Reading a minibinder interface on a Brassica RING-type E3 ubiquitin transferase

A leucine on a target loop sits in the middle of this site, where lysine, tyrosine and proline side chains from the starting binder gather around it. The target is a RING-type E3 ubiquitin transferase from Brassica, possibly a single domain of it, and the binder is a three-helix protein of 91 residues.

Target sequence: MYRFFFQVPDYLCCNITLEIFRDPVISPSGVTCERAAILEHINKVGKFDPITREKLDPSKLVPNLAIKEAVAAYLERHVWAYKVGS

Starting binder: GESIREVLEKIKRDYRRARRILARGEASEEDVREFRGLRAQFRKYRRRVRELVAEGADPALEFLAEKPFESFERTEREYLEFVEEVRRANQ

Backbone model:
């Protein structure tokens, strides 16, 4: 058995972590980020978008289901023999 | 001098290069050498970020710069595990 590695398109990756989205959320500014990353920033630095600097209420983060579905579809097409965690 | 934002752009570019090496799915001597060069480059980036933070860089930019280092560490473990698997299979 073996694993395949693949290059993920940038639009499926978080601009903060650079990794493929697992739990994409939309901020009030319209930017999609990885939930864990933006919550960590809020906890350690402050309640503002680290990129745009706009105030950020964590209760207003909304799941980006379109991106989450796109990631799932992309992974299914590219990891039929893939054994590393999804 | 170079800003932390400029270093961050270099980090993003080189992280993508690391992911492209993994995407080739090979453990050739050339690929391993290239990956080791990126490891060395990321150590330089980490030192440079520390210098810039010491000069008074914005904590939000420090946070943004540190997250790619965490992601590279995960990529590094993934790649080194792959290389070890290939080498064991060839013994």

Every structure and binding outcome here is a computed prediction, and none has been measured. Each candidate carries one binder mutation and is compared with the template, meaning the best design so far. The starting binder is the first template.

Candidate 1. Binder K67, in helix 3, lies against target I16 and T17 and forms a salt bridge with target E40. What does K67P do?

Prediction: The mutation is predicted to diminish binding sharply, and it is dropped. The binder can no longer be placed on the target with confidence. Proline removes the positive charge and lacks the backbone NH that a helix uses, so it probably costs both the salt bridge and the local shape.

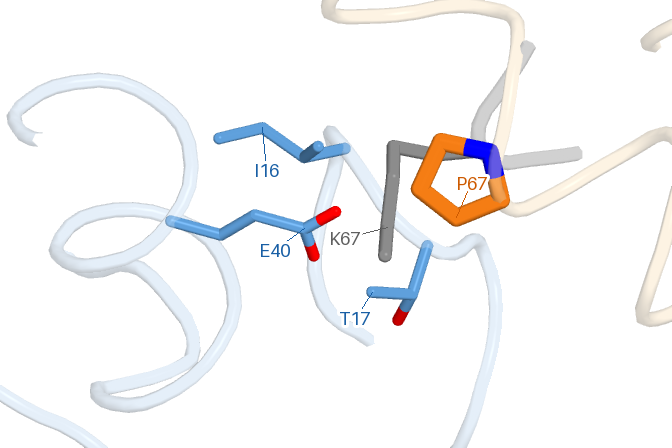
K67P is laid onto the template's pose, with the old side chain gray, the new one orange, and target I16, T17 and E40 blue. Only one of the repeated predictions is pictured each time, with dashes for its possible hydrogen bonds; some don't hold up in repeat predictions, and the text doesn't count them.

Candidate 2. Binder R24, in helix 1, has no lasting contact with the target. How does R24K fare?

Prediction: Computed binding stays about level, so the template keeps R24. Lysine finds no steady partner either, and exchanging positive side chains here presumably changes little for the target.

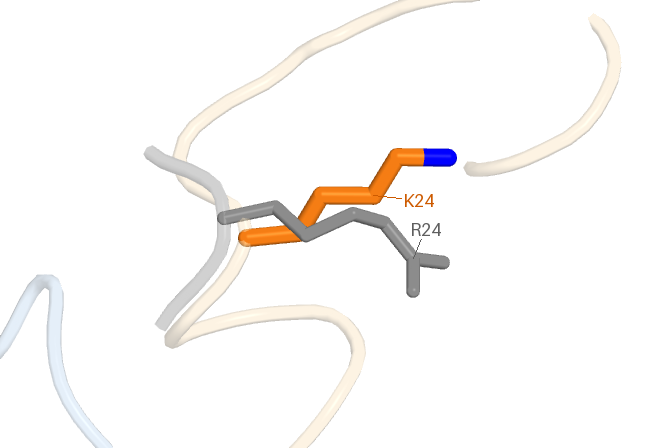
R24K is shown with no target residue near enough to draw.

Candidate 3. Binder E55, in helix 2, also lacks a consistent target contact. What follows when E55R reverses its charge?

Prediction: E55R is predicted to boost binding, and this candidate becomes the template. The arginine has no steady target partner, so the contacts do not explain the gain. An effect on the binder's own shape or charge balance is possible.

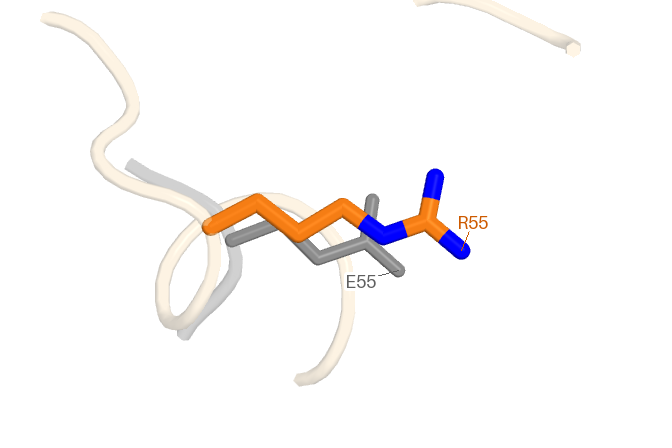
E55R appears in close-up, with no target residue in range.

Candidate 4. Binder R19, in helix 1, only brushes target F4 and Q7. What is the effect of R19E?

Prediction: This reversal is predicted to diminish binding greatly, and R19 stays. The glutamate grazes target Q7 and L18. Binder R16 gains a hydrogen bond to the target L18 backbone and binder A23 meets target F5, but binder R20 loses its backbone hydrogen bond with target Q7, and binder L64 leaves target I51. Such scattered changes suggest that the new charge shifts how the whole binder sits.

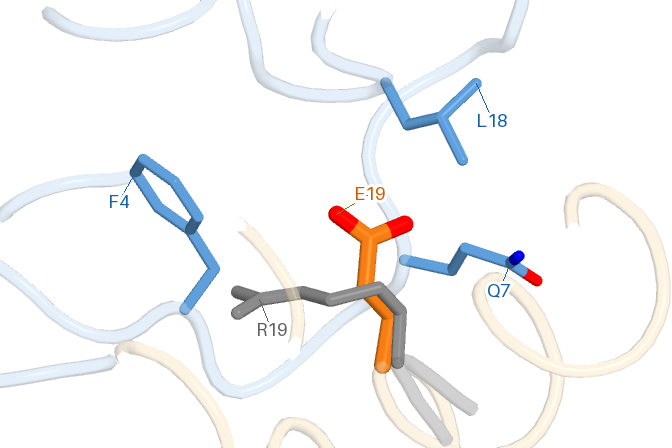
R19E is shown beside target F4, Q7 and L18.

Candidate 5. Binder D58, in the loop before helix 3, makes a salt bridge with target R53. What happens with D58Y?

Prediction: Tyrosine is predicted to diminish binding by a wide margin and is not kept. It has no stable target contact, and binder L64 again parts from target I51. New hydrogen bonds, from binder K12 to target N15 and from binder R16 to the target V8 backbone, apparently cannot replace the charge pair.

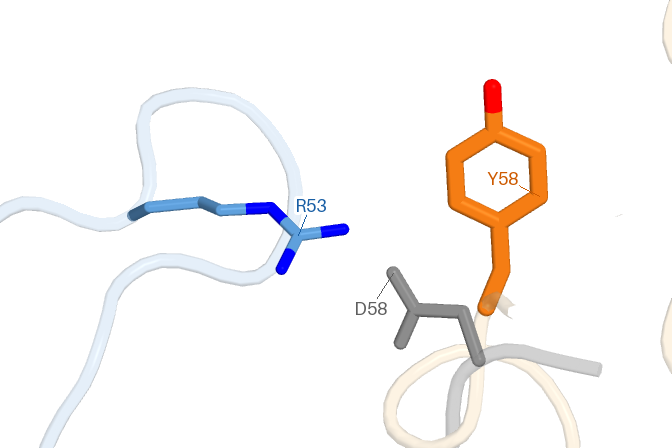
D58Y is shown with target R53.

Candidate 6. Binder F63, in helix 3, rests on target E40 and H41. How does F63L compare?

Prediction: Modelled binding falls steeply, so the template is unchanged. Leucine merely skims target K44 and V45, while binder A60 loses target F48 and binder L64 loses target I51. The broad ring probably seats this end of the helix in a way the smaller, branched side chain cannot.

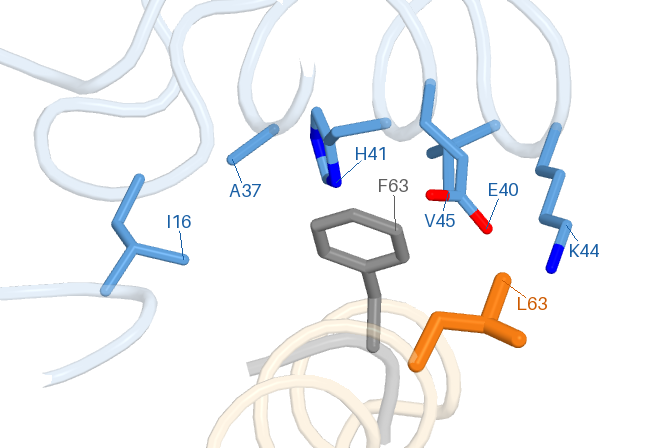
F63L is shown among target I16, A37, E40, H41, K44 and V45.

Candidate 7. Binder F82, late in helix 3, leans on target F5. What comes of F82L?

Prediction: Binding is predicted to hold roughly steady, and F82 is retained. Leucine gives up the packing against target F5 and only just reaches target R3, which suggests that this aromatic contact contributes little.

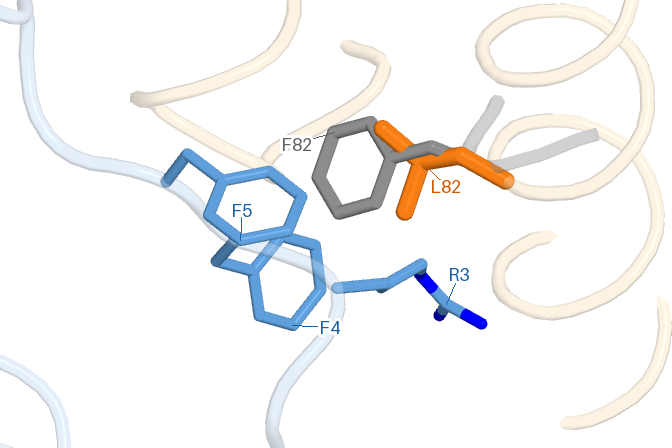
F82L is shown near target R3, F4 and F5.

Candidate 8. F82Y adds a hydroxyl to the same binder ring that contacts target F5. Does binding change?

Prediction: No appreciable change is expected, and the template stands. Tyrosine lies against both target R3 and F5. With leucine and tyrosine each matching phenylalanine, the position looks tolerant.

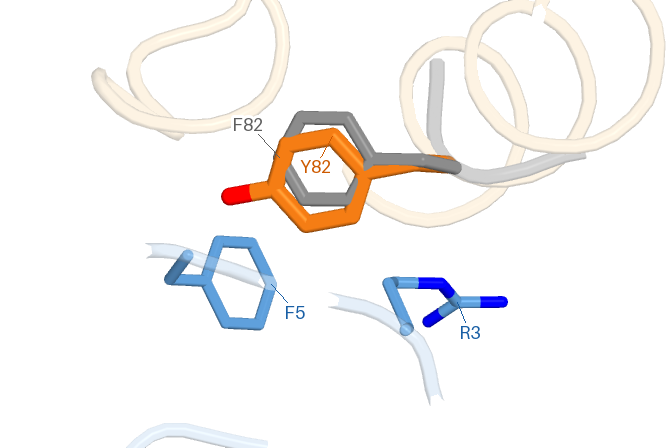
F82Y is shown with target R3 and F5.

Candidate 9. F63K puts a flexible, positive side chain in place of the binder ring that covers target E40 and H41. What is the result?

Prediction: F63K is predicted to diminish binding severely and is discarded. No reliable bound arrangement emerges. Although lysine could in principle pair with target E40, this spot seems to need a broad nonpolar face more than an opposite charge.

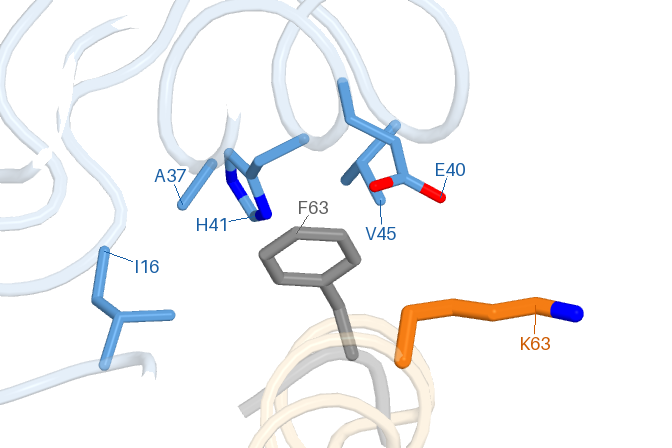
F63K is shown with target I16, A37, E40, H41 and V45.

Candidate 10. D58N swaps the binder aspartate paired with target R53 for a neutral amide of similar size. How does it do?

Prediction: The amide is predicted to diminish binding, though less than tyrosine does, and D58 remains. Asparagine makes only glancing contact with target P50 and R53. Binder K12 gains a hydrogen bond to target N15 and binder F63 reaches target K44, but binder L64 loses target I51. Both replacements of the aspartate point to its negative charge as the useful feature.

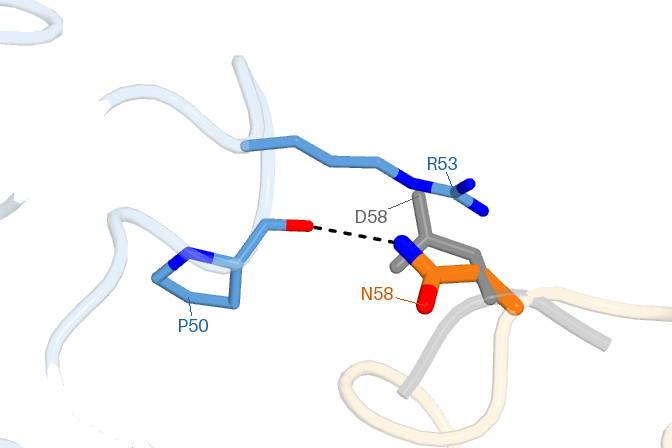
D58N is shown near target P50 and R53, with the old binder laid onto the new pose.

Candidate 11. Binder L22, in helix 1, lightly touches target F4 and F5. What does L22F bring?

Prediction: Expected binding is much the same, so L22 stays. The new ring settles against target R3 and F5, but extra packing on this N-terminal stretch appears to be worth little.

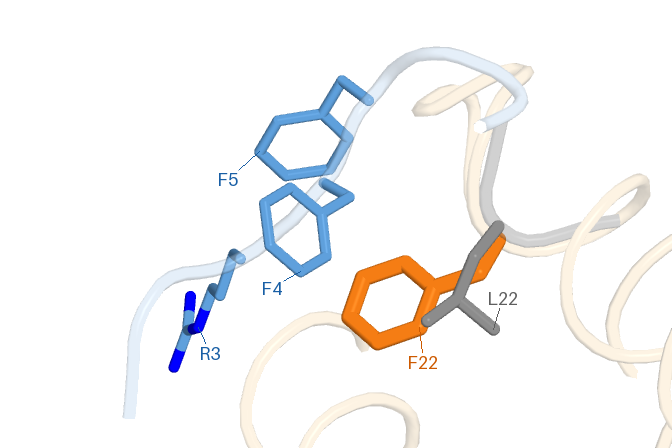
L22F is shown beside target R3, F4 and F5.

Candidate 12. Binder P68, within helix 3, sits against target L18. How does P68I affect binding?

Prediction: Isoleucine is predicted to boost binding, and P68I joins E55R in the template. The contact with target L18 persists, although binder R16 loses its salt bridge with target D10 and binder R20 its backbone hydrogen bond with target Q7. A plausible reason for the gain is that removing proline allows a more regular helix while target L18 stays covered.

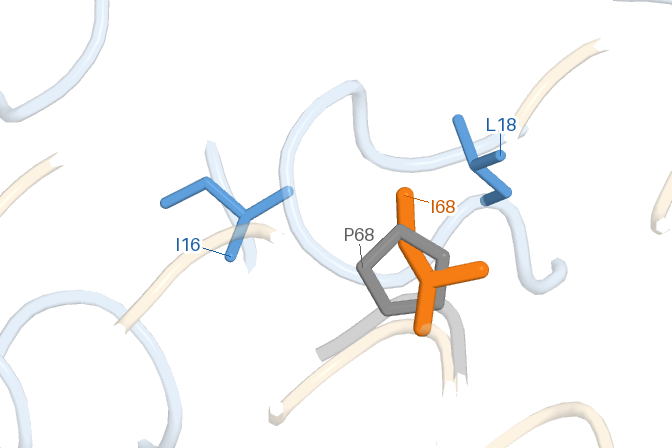
P68I is shown with target I16 and L18.

Candidate 13. Binder E85, near the end of helix 3, forms a salt bridge with target R3. What if E85Q removes the charge?

Prediction: Modelled binding hardly moves, and the template keeps E85. Glutamine holds no steady target contact, so the bridge seems dispensable, perhaps because water competes for charges at the edge of an interface.

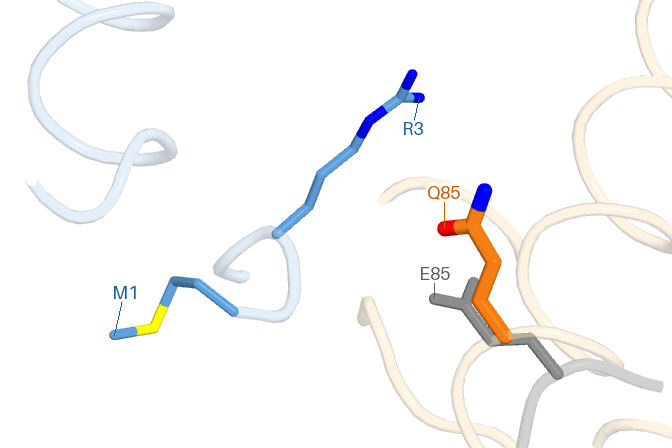
E85Q is shown near target M1 and R3.

Candidate 14. Binder A23, in helix 1, nestles against target F6. What does A23S change?

Prediction: The mutation is predicted to leave binding about where it is and is not adopted. Serine keeps the contact with target F6, probably because it is small enough to fit much as alanine does.

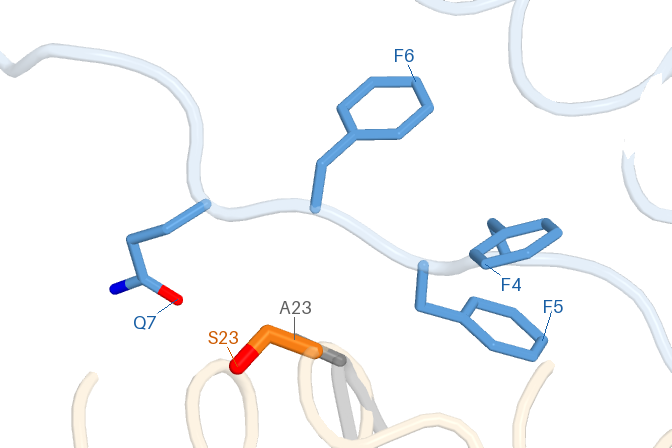
A23S is shown alongside target F4, F5, F6 and Q7.

Candidate 15. In the template carrying I68, binder F63 contacts target E40, H41 and V45. How does F63L fare in this setting?

Prediction: Once more, leucine is predicted to diminish binding heavily, and F63 is kept. It packs against target E40 and H41 this time but falls short of target V45, and binder L64 loses target I51. Partial coverage of the target helix appears to be no substitute for the ring.

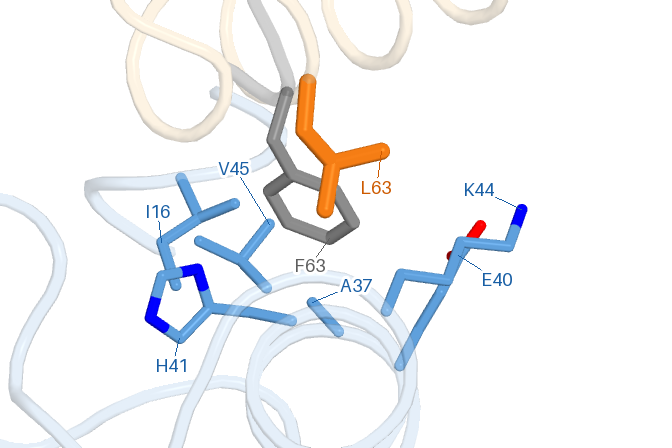
F63L on this template is shown with target I16, A37, E40, H41, K44 and V45.

Candidate 16. Binder I68 presses on target L18. What happens when I68H introduces a polar ring?

Prediction: The two designs come out about even in computed binding, so I68 stays. Histidine contacts target I16 and L18 and hydrogen bonds to the backbone of the former. Binder R16 regains its bridge to target D10, and binder E78 and E81 engage target R3. The cost of taking polar groups out of water may offset these additions.

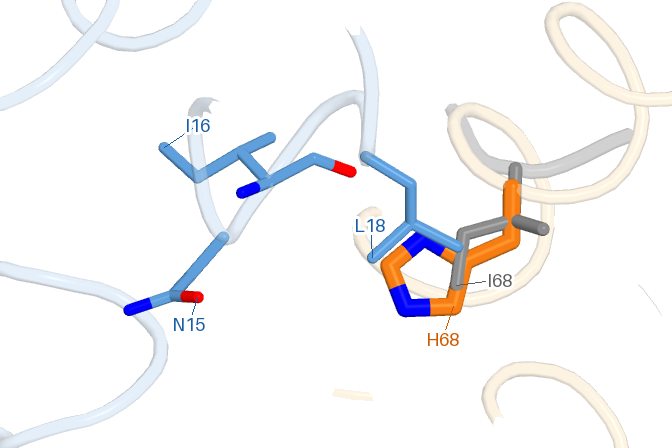
I68H is shown beside target N15, I16 and L18.

Candidate 17. Binder L64, in helix 3, fits against a nonpolar patch of target I16, P50 and I51. What does L64Y do?

Prediction: L64Y is predicted to diminish binding markedly and is set aside. Tyrosine keeps those partners and adds hydrogen bonds to the backbone of target P50 and I51, while binder A60 loses target P50. The contacts alone hardly explain so large a drop, but the longer, more polar side chain may wedge the surfaces apart.

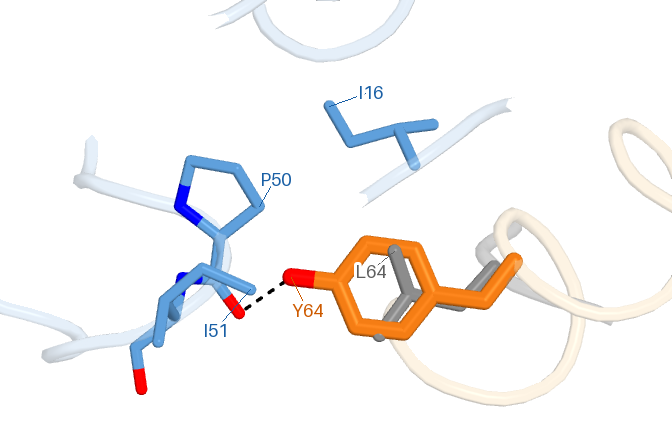
L64Y is shown with target I16, P50 and I51.

Candidate 18. Binder Y15, in helix 1, lies against target L18. What is the outcome of Y15A?

Prediction: Trimming the ring is predicted to diminish binding, so Y15 remains. Alanine scarcely reaches target L18, and binder K12 loses its contact with that leucine too. The tyrosine likely both covers the leucine and helps position its neighbour.

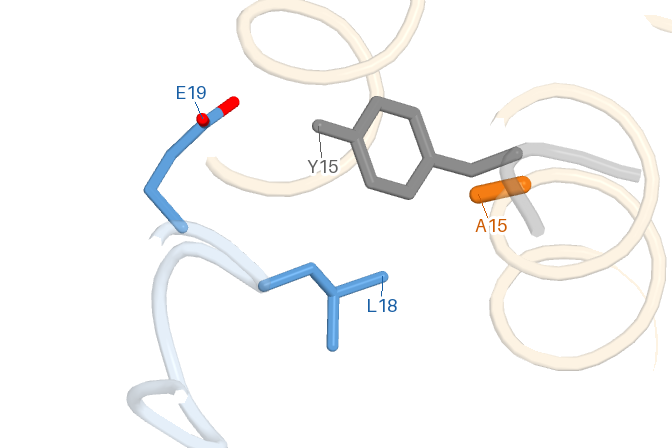
Y15A is shown near target L18 and E19.

Candidate 19. I68L moves the branch point of the binder side chain that meets target L18. Does it make a difference?

Prediction: Binding is expected to be essentially unchanged, and the template keeps I68. Leucine contacts target T17 and L18. The similar showing of isoleucine, histidine and leucine supports the idea that the earlier gain comes mainly from removing proline.

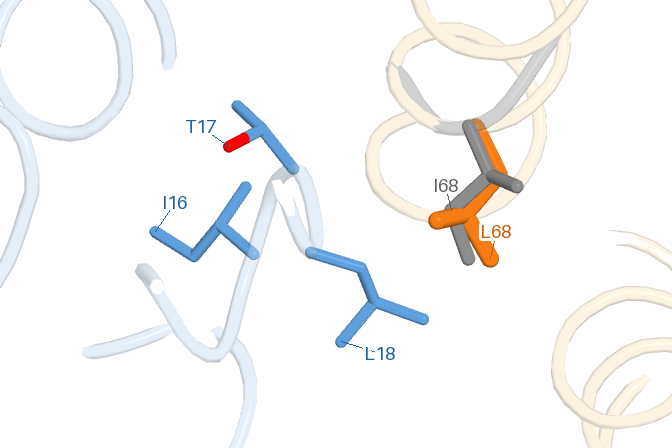
I68L is shown with target I16, T17 and L18.

The best design overall carries E55R and P68I, which together are predicted to boost binding greatly over the starting binder.

Final binder: GESIREVLEKIKRDYRRARRILARGEASEEDVREFRGLRAQFRKYRRRVRELVARGADPALEFLAEKIFESFERTEREYLEFVEEVRRANQ

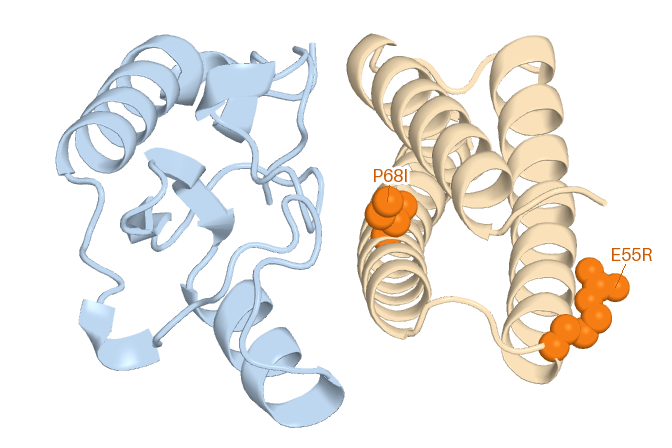
The final complex shows the target in pale blue and the binder in pale orange, with binder R55 and I68 as orange spheres.

The predictions favor a binder anchored by the start of helix 3 and the loop before it. That means a negative charge at binder position 58 for target R53, phenylalanine at 63 against target E40, H41 and V45, and a compact nonpolar side chain such as leucine at 64 for target I16, P50 and I51. Binder K67 pairs with target E40, though the proline mutation cannot separate the value of its charge from that of an intact helix. Around target L18, the predictions favor a large side chain such as tyrosine at binder position 15 and isoleucine, leucine or histidine at 68. They also prefer arginine to glutamate at binder positions 19 and 55, for reasons that are less clear.

The changes to avoid are proline at binder position 67 or 68, loss of the charge at 58, loss of the ring at 15 or 63, and tyrosine at 64. Binder positions 22, 23, 82 and 85, which face the target's N-terminal stretch, accept the mutations tried with little predicted effect, so added contacts there appear to matter less than a close fit at the anchoring positions.